# Mutating a nanobody against a DjlA domain protein

The target is the co-chaperone DjlA N-terminal domain-containing protein from Sorangium.

Target sequence: MTDETQLSFPHLEISKLEAMVEIMFLAAYADGSVNEAERDELAGHVAAMSVGRIGADVVETLIAIIERSVREEGRRGRFAALRARLPDVRMREAAIELAVRLVAADGVIHESEHALLVEAAEALEVPIAFKGRVAPGSAR

Starting nanobody, numbered sequentially rather than by an antibody scheme: QVQLQESGGGLVQAGGSLRLSCAVSGISGSIETGYWYRQAPGKQRELVAIIRDNGGTAYADSAKGRFTISRDNTKNTVYLQMDNLKPEDTAVYYCNAFVRGEDYWGQGTQVTVSS

The two are predicted to dock like this:
């Protein structure tokens, strides 16, 4: 038995799950483009954490909403809004952990991905507990 | 005390239209995010549509192209316009409003689409 079991929230309201998806997006991806593989990967993690309550069809359109909100309010503004949407710090911590799992491969994340995670964790007033290796450069 | 009142449900023939309303009272300020869900007999409650305070919307595949979520912030009301209704749209429709960190739910309104 391992502690790497899937984080899942079968009873959490969609409003809270939606906020967690936005945190995952902001912590994992820069404000540039998100390619098809990244969209599929996010959708898979979201389906798992929501126990199927947020499927790939909803994730696709949520990404569009998130991208619009970031364009209008900036990353800093969105993090402030997300703190208000998830006042329970443990939910914000869980969302950062999910973002770490989204970007990590075999316990490795790249410096650019680590920088995004650090920015998000600081803005959300939560720690990062990544124990693996940080590799130079960018995964993209 | 926050209250949500759904209205606009009823019986309609296939191909018809209905407009659901969800009026939110007892809040200071406005609804941050509005949601419509539905629950058909014997099924789990499922998300239908989302509308954020900036007007951004998202839809489940079953609703895309036929349903439109909208809002009137001066009335703190969220709407669901349902067009080209099909018997499989028969369900109890629930409004959920997210306001200042809290979720509030309506009692539901029945929509029945006859063939």

All structures and binding outcomes here are computed predictions, and none has been measured.

## G55→N + G56→R + F98→K

This design is expected to be a weaker binder than the start. In CDR3, F98 lies against target S15 and R85, whereas K98 only grazes target I65 as the nanobody docks differently. The CDR2 replacements lose the glycines' light contact with the target. Lysine may be unwelcome beside positive R85, but the mutations' effects cannot be separated.

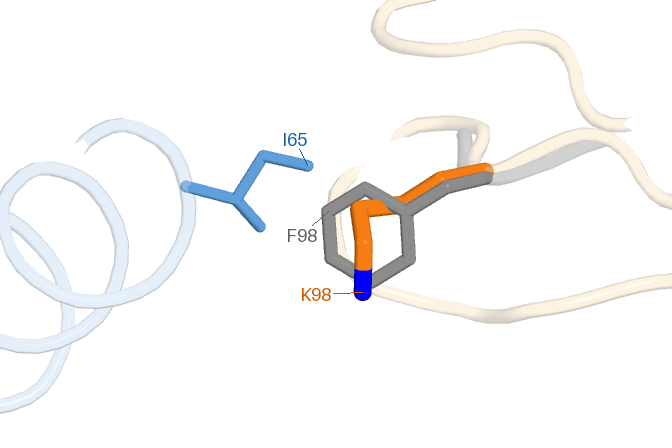
F98→K near target I65, with the old binder overlaid on the new pose: old side chain gray, new orange, target residues blue. Each close-up shows one of several predicted models, with close polar atoms joined by dashes; the text counts only contacts that most of the models share.

## E32→K

With this CDR1 mutation, the nanobody is expected to bind much more weakly. E32 forms a salt bridge with target R85, and with lysine the complex cannot be placed reliably. Reversing the charge probably turns attraction into repulsion. The start remains the working design.

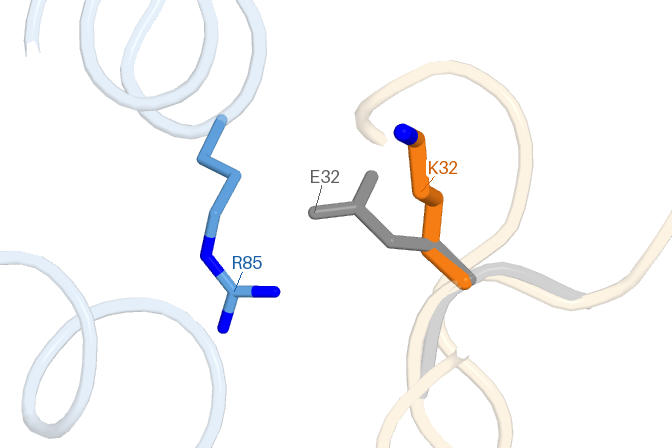
E32→K beside target R85, overlaid on the earlier pose.

## S28→I + R100→K + E102→D

These mutations are expected to make a stronger binder, which becomes the working design. None of the positions, in CDR1 and CDR3, touches the target consistently before or after. Binder Y59 gains a backbone hydrogen bond to target T61, but the contacts do not reveal which mutation helps or how.

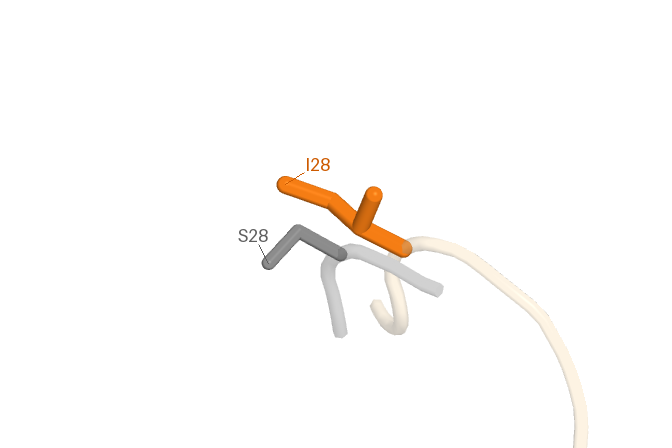
S28→I, with no target residue close enough to draw.

## Y35→S + R52→K + D103→Y

Here the prediction is a far weaker binder, with no dependable placement on the target. In the working design, Y35 of CDR1 rests against target I14 and S15 and hydrogen-bonds to E18 and R85. R52 of CDR2 makes salt bridges with target E18 and E22, while D103 of CDR3 hydrogen-bonds to target S15. Any of these contacts could be the important casualty.

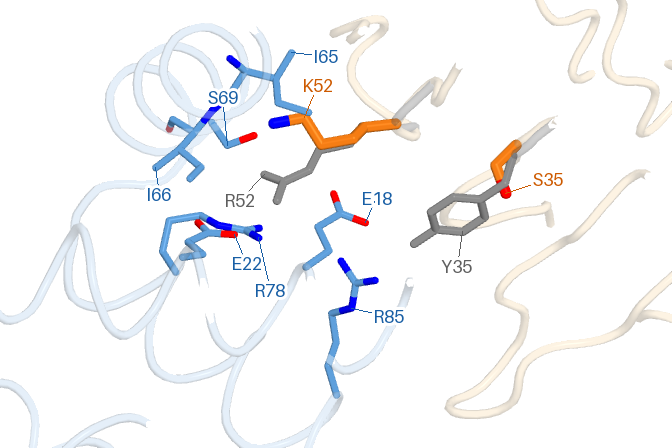
R52→K and Y35→S overlaid on the earlier pose, near target E18, E22, I65 and R85.

## F98→Y

The tyrosine version is expected to be a stronger binder and is carried forward as the working design. Both rings lie against target S15 and R85. An added hydroxyl may suit these polar neighbors, although no new hydrogen bond appears and the contacts leave the gain unexplained.

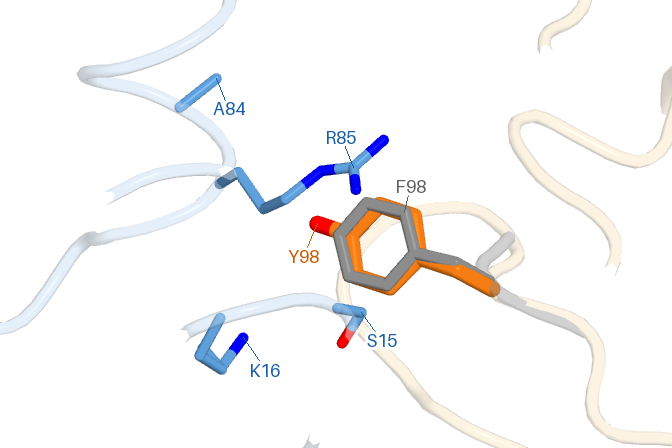
F98→Y among target S15, K16, A84 and R85.

## E32→Q

This design is expected to be a much weaker binder. Glutamine keeps roughly the shape of glutamate but lacks its charge, and the salt bridge to target R85 disappears. Binder Y98 also loses contact with target S15. Taken with the lysine result, this suggests that position 32 needs the negative charge itself.

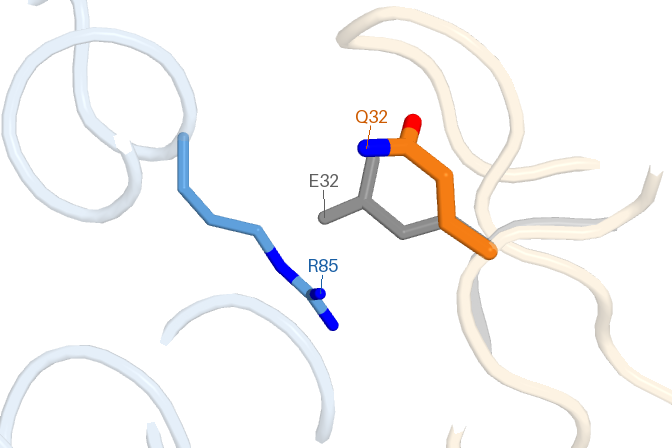
E32→Q beside target R85.

## Y98→H

Histidine is expected to weaken binding greatly. Where tyrosine covers target S15 and R85, this variant yields no trustworthy complex. Histidine is aromatic too, so the site seems to want the larger, less polar ring that tyrosine and phenylalanine share.

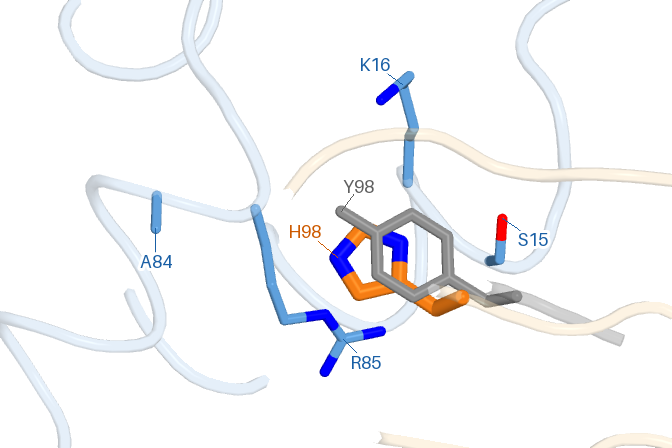
Y98→H with target S15, K16, A84 and R85.

## R52→F

A far weaker binder is expected from this mutation. Besides its salt bridges to target E18 and E22, R52 hydrogen-bonds to S69 and leans on I65. Phenylalanine fits against target E18, L62 and I65 but makes none of those polar bonds, and binder N54 loses its hold on target E72. Nonpolar contact apparently cannot replace the charge pairing.

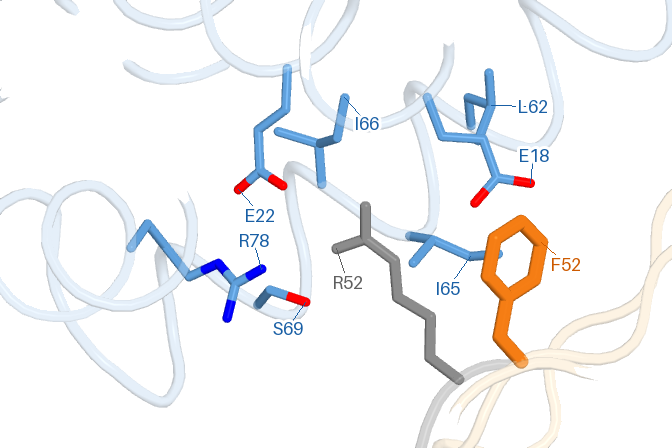
R52→F near target E18, E22, L62, I65 and S69.

## Y35→I

With isoleucine, the design is expected to be a much weaker binder. Y35 offers a ring to target I14 and S15 and hydrogen bonds to E18 and R85, but I35 keeps no lasting contact. Binder R52 and N54 also lose hydrogen bonds to target S69 and R68, respectively. The shorter, branched side chain probably cannot reach across.

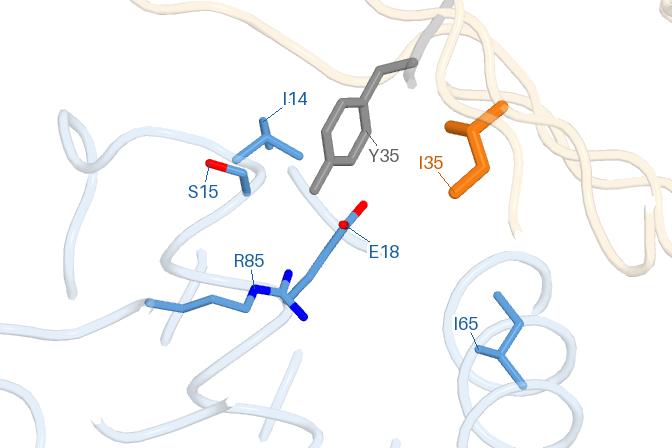
Y35→I facing target I14, S15, E18 and R85.

## R52→Y + G55→D + G56→D

Together, these CDR2 mutations are expected to give a far weaker binder. Y52 hydrogen-bonds to target E18 and nestles against T61, L62 and I65. D56 gains a salt bridge with target R68, while D55 makes no lasting contact. The new interactions seem not to offset the lost arginine salt bridges, though the glycine replacements may carry their own cost.

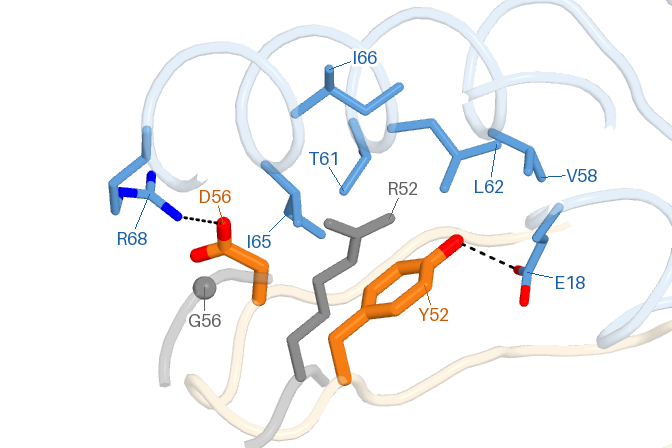
R52→Y and G56→D near target E18, T61, L62, I65 and R68.

## T57→I

This CDR2 variant is expected to be a much weaker binder. Threonine and isoleucine both just brush target T61 and I65, so the contacts do not explain the drop. A position with little direct contact can still be sensitive to mutation.

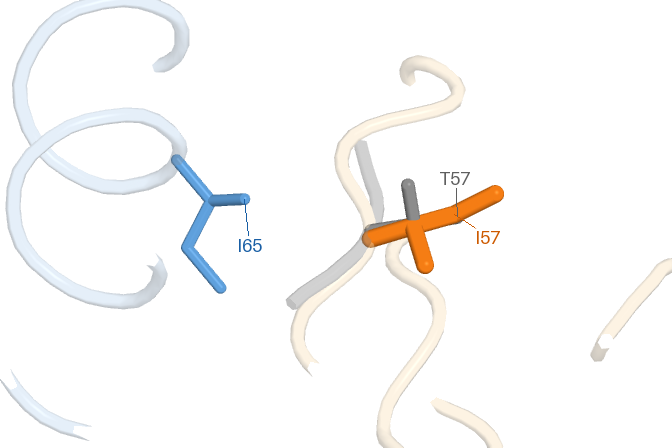
T57→I beside target I65.

## Y35→P

Proline is expected to make the nanobody a far weaker binder, and no reliable docking emerges. It removes the ring and hydroxyl that engage target I14, S15, E18 and R85. Lacking a backbone NH, proline may also disturb the binder's own strand.

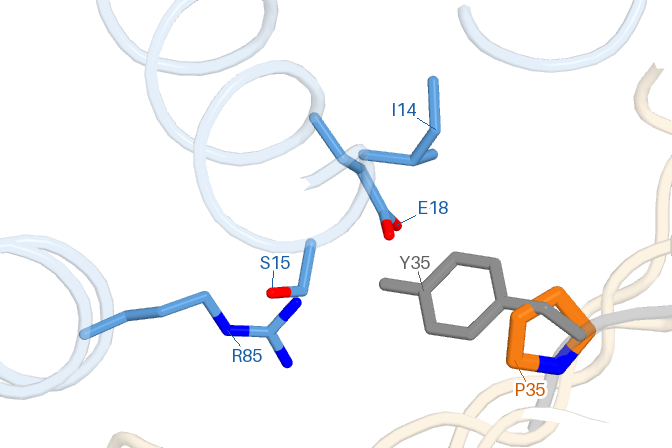
Y35→P overlaid on the earlier pose, near target I14, S15, E18 and R85.

## R52→F + A58→I + Y98→F

The expected result is a much weaker binder. In CDR2, I58 keeps alanine's contact with target T61 and adds V58, but F52 again gives up the salt bridges to target E18 and E22. F98 still lies against target S15 and R85. R52→F was costly alone and could account for the drop, leaving the value of I58 unknown.

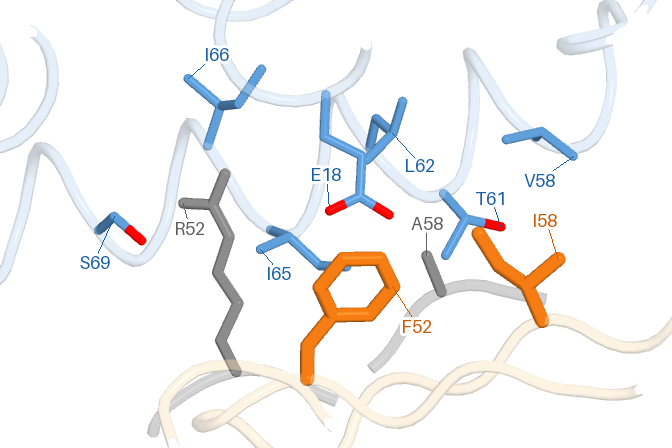
R52→F and A58→I near target E18, V58, T61, L62 and I65.

## G55→D + G56→R + Y98→H

This combination is expected to be a far weaker binder, and its position on the target is uncertain. It replaces the glycines that skim target I65 and R68, along with the tyrosine against target S15 and R85. Y98→H alone has a similar effect, so little can be learned about the glycines.

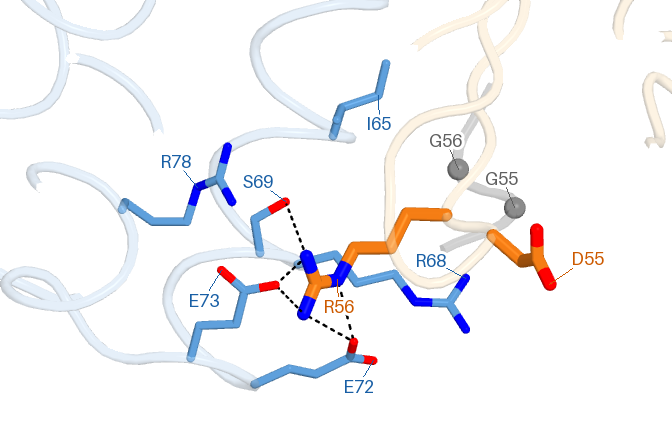
G56→R and G55→D near target I65, R68, E72 and E73.

## N54→D

Aspartate at this CDR2 position is expected to give a much weaker binder. N54 hydrogen-bonds to target S69 and E72, and makes a backbone hydrogen bond with R68. D54 loses these bonds and puts a negative charge near target E72 and E73. The neutral amide likely suits this acidic patch because it donates hydrogen bonds without being repelled.

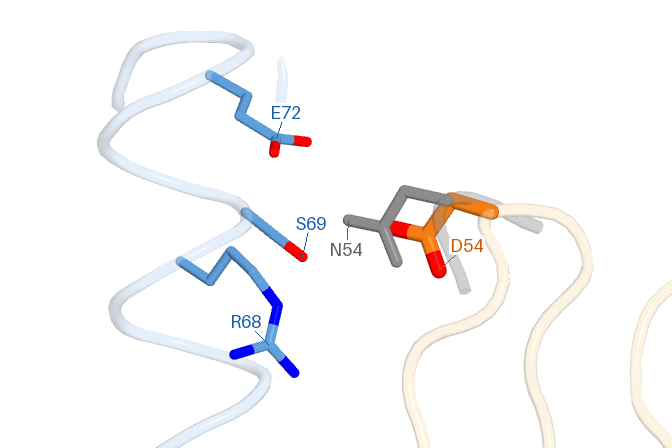
N54→D beside target R68, S69 and E72.

## Y35→K

The lysine design is expected to be a far weaker binder. K35 forms a salt bridge with target E18 but loses tyrosine's contacts with I14, S15 and R85. The nanobody shifts, and its R52 no longer pairs with target E18 or E22. The new charge pair seems to come at the expense of the existing network.

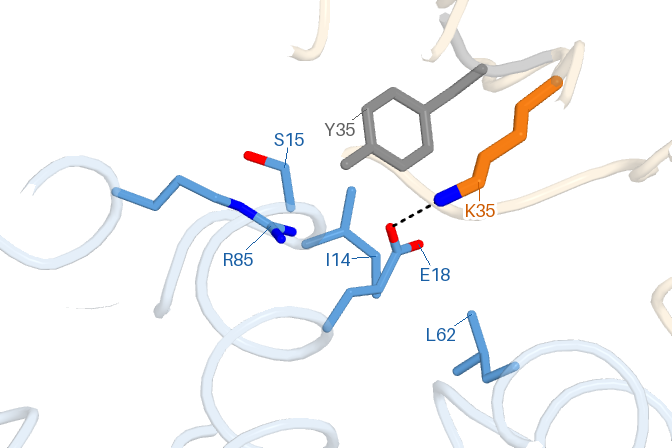
Y35→K among target I14, S15, E18, L62 and R85.

## The final design

The best design carries S28→I + F98→Y + R100→K + E102→D. It is expected to be a much stronger binder than the start, and its interface is predicted with confidence.

Final sequence: QVQLQESGGGLVQAGGSLRLSCAVSGIIGSIETGYWYRQAPGKQRELVAIIRDNGGTAYADSAKGRFTISRDNTKNTVYLQMDNLKPEDTAVYYCNAYVKGDDYWGQGTQVTVSS

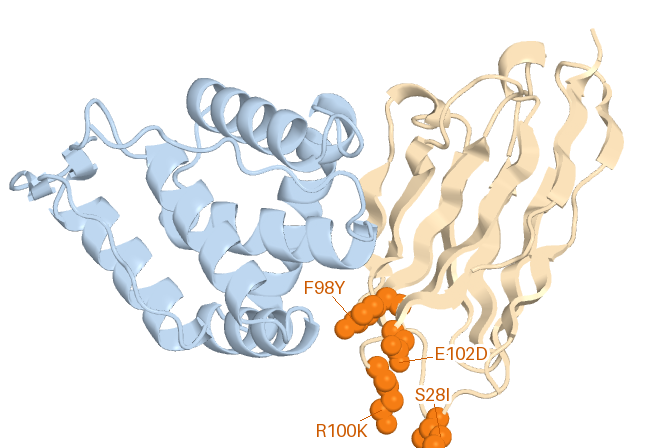
The final complex, with the target pale blue, the binder pale orange and the side chains that differ from the start as orange spheres.

## What this target wants

The predictions favor a binder that matches the target's charges: a negative side chain at position 32 for target R85, and arginine at 52 for target E18 and E22. At binder position 54, they favor a neutral hydrogen-bond donor such as asparagine, facing target S69 and E72.

They also favor tyrosine at binder positions 35 and 98. The former combines ring contact at target I14 and S15 with hydrogen bonds to E18 and R85. The latter covers target S15 and R85, where phenylalanine serves less well.

The changes to avoid in the binder are removing the charge at 32 or 52, putting an acid at 54, using histidine at 98, and replacing Y35 with a nonaromatic residue. T57 is best kept, for reasons the contacts do not show. New contacts are not predicted to pay off when they displace this polar network.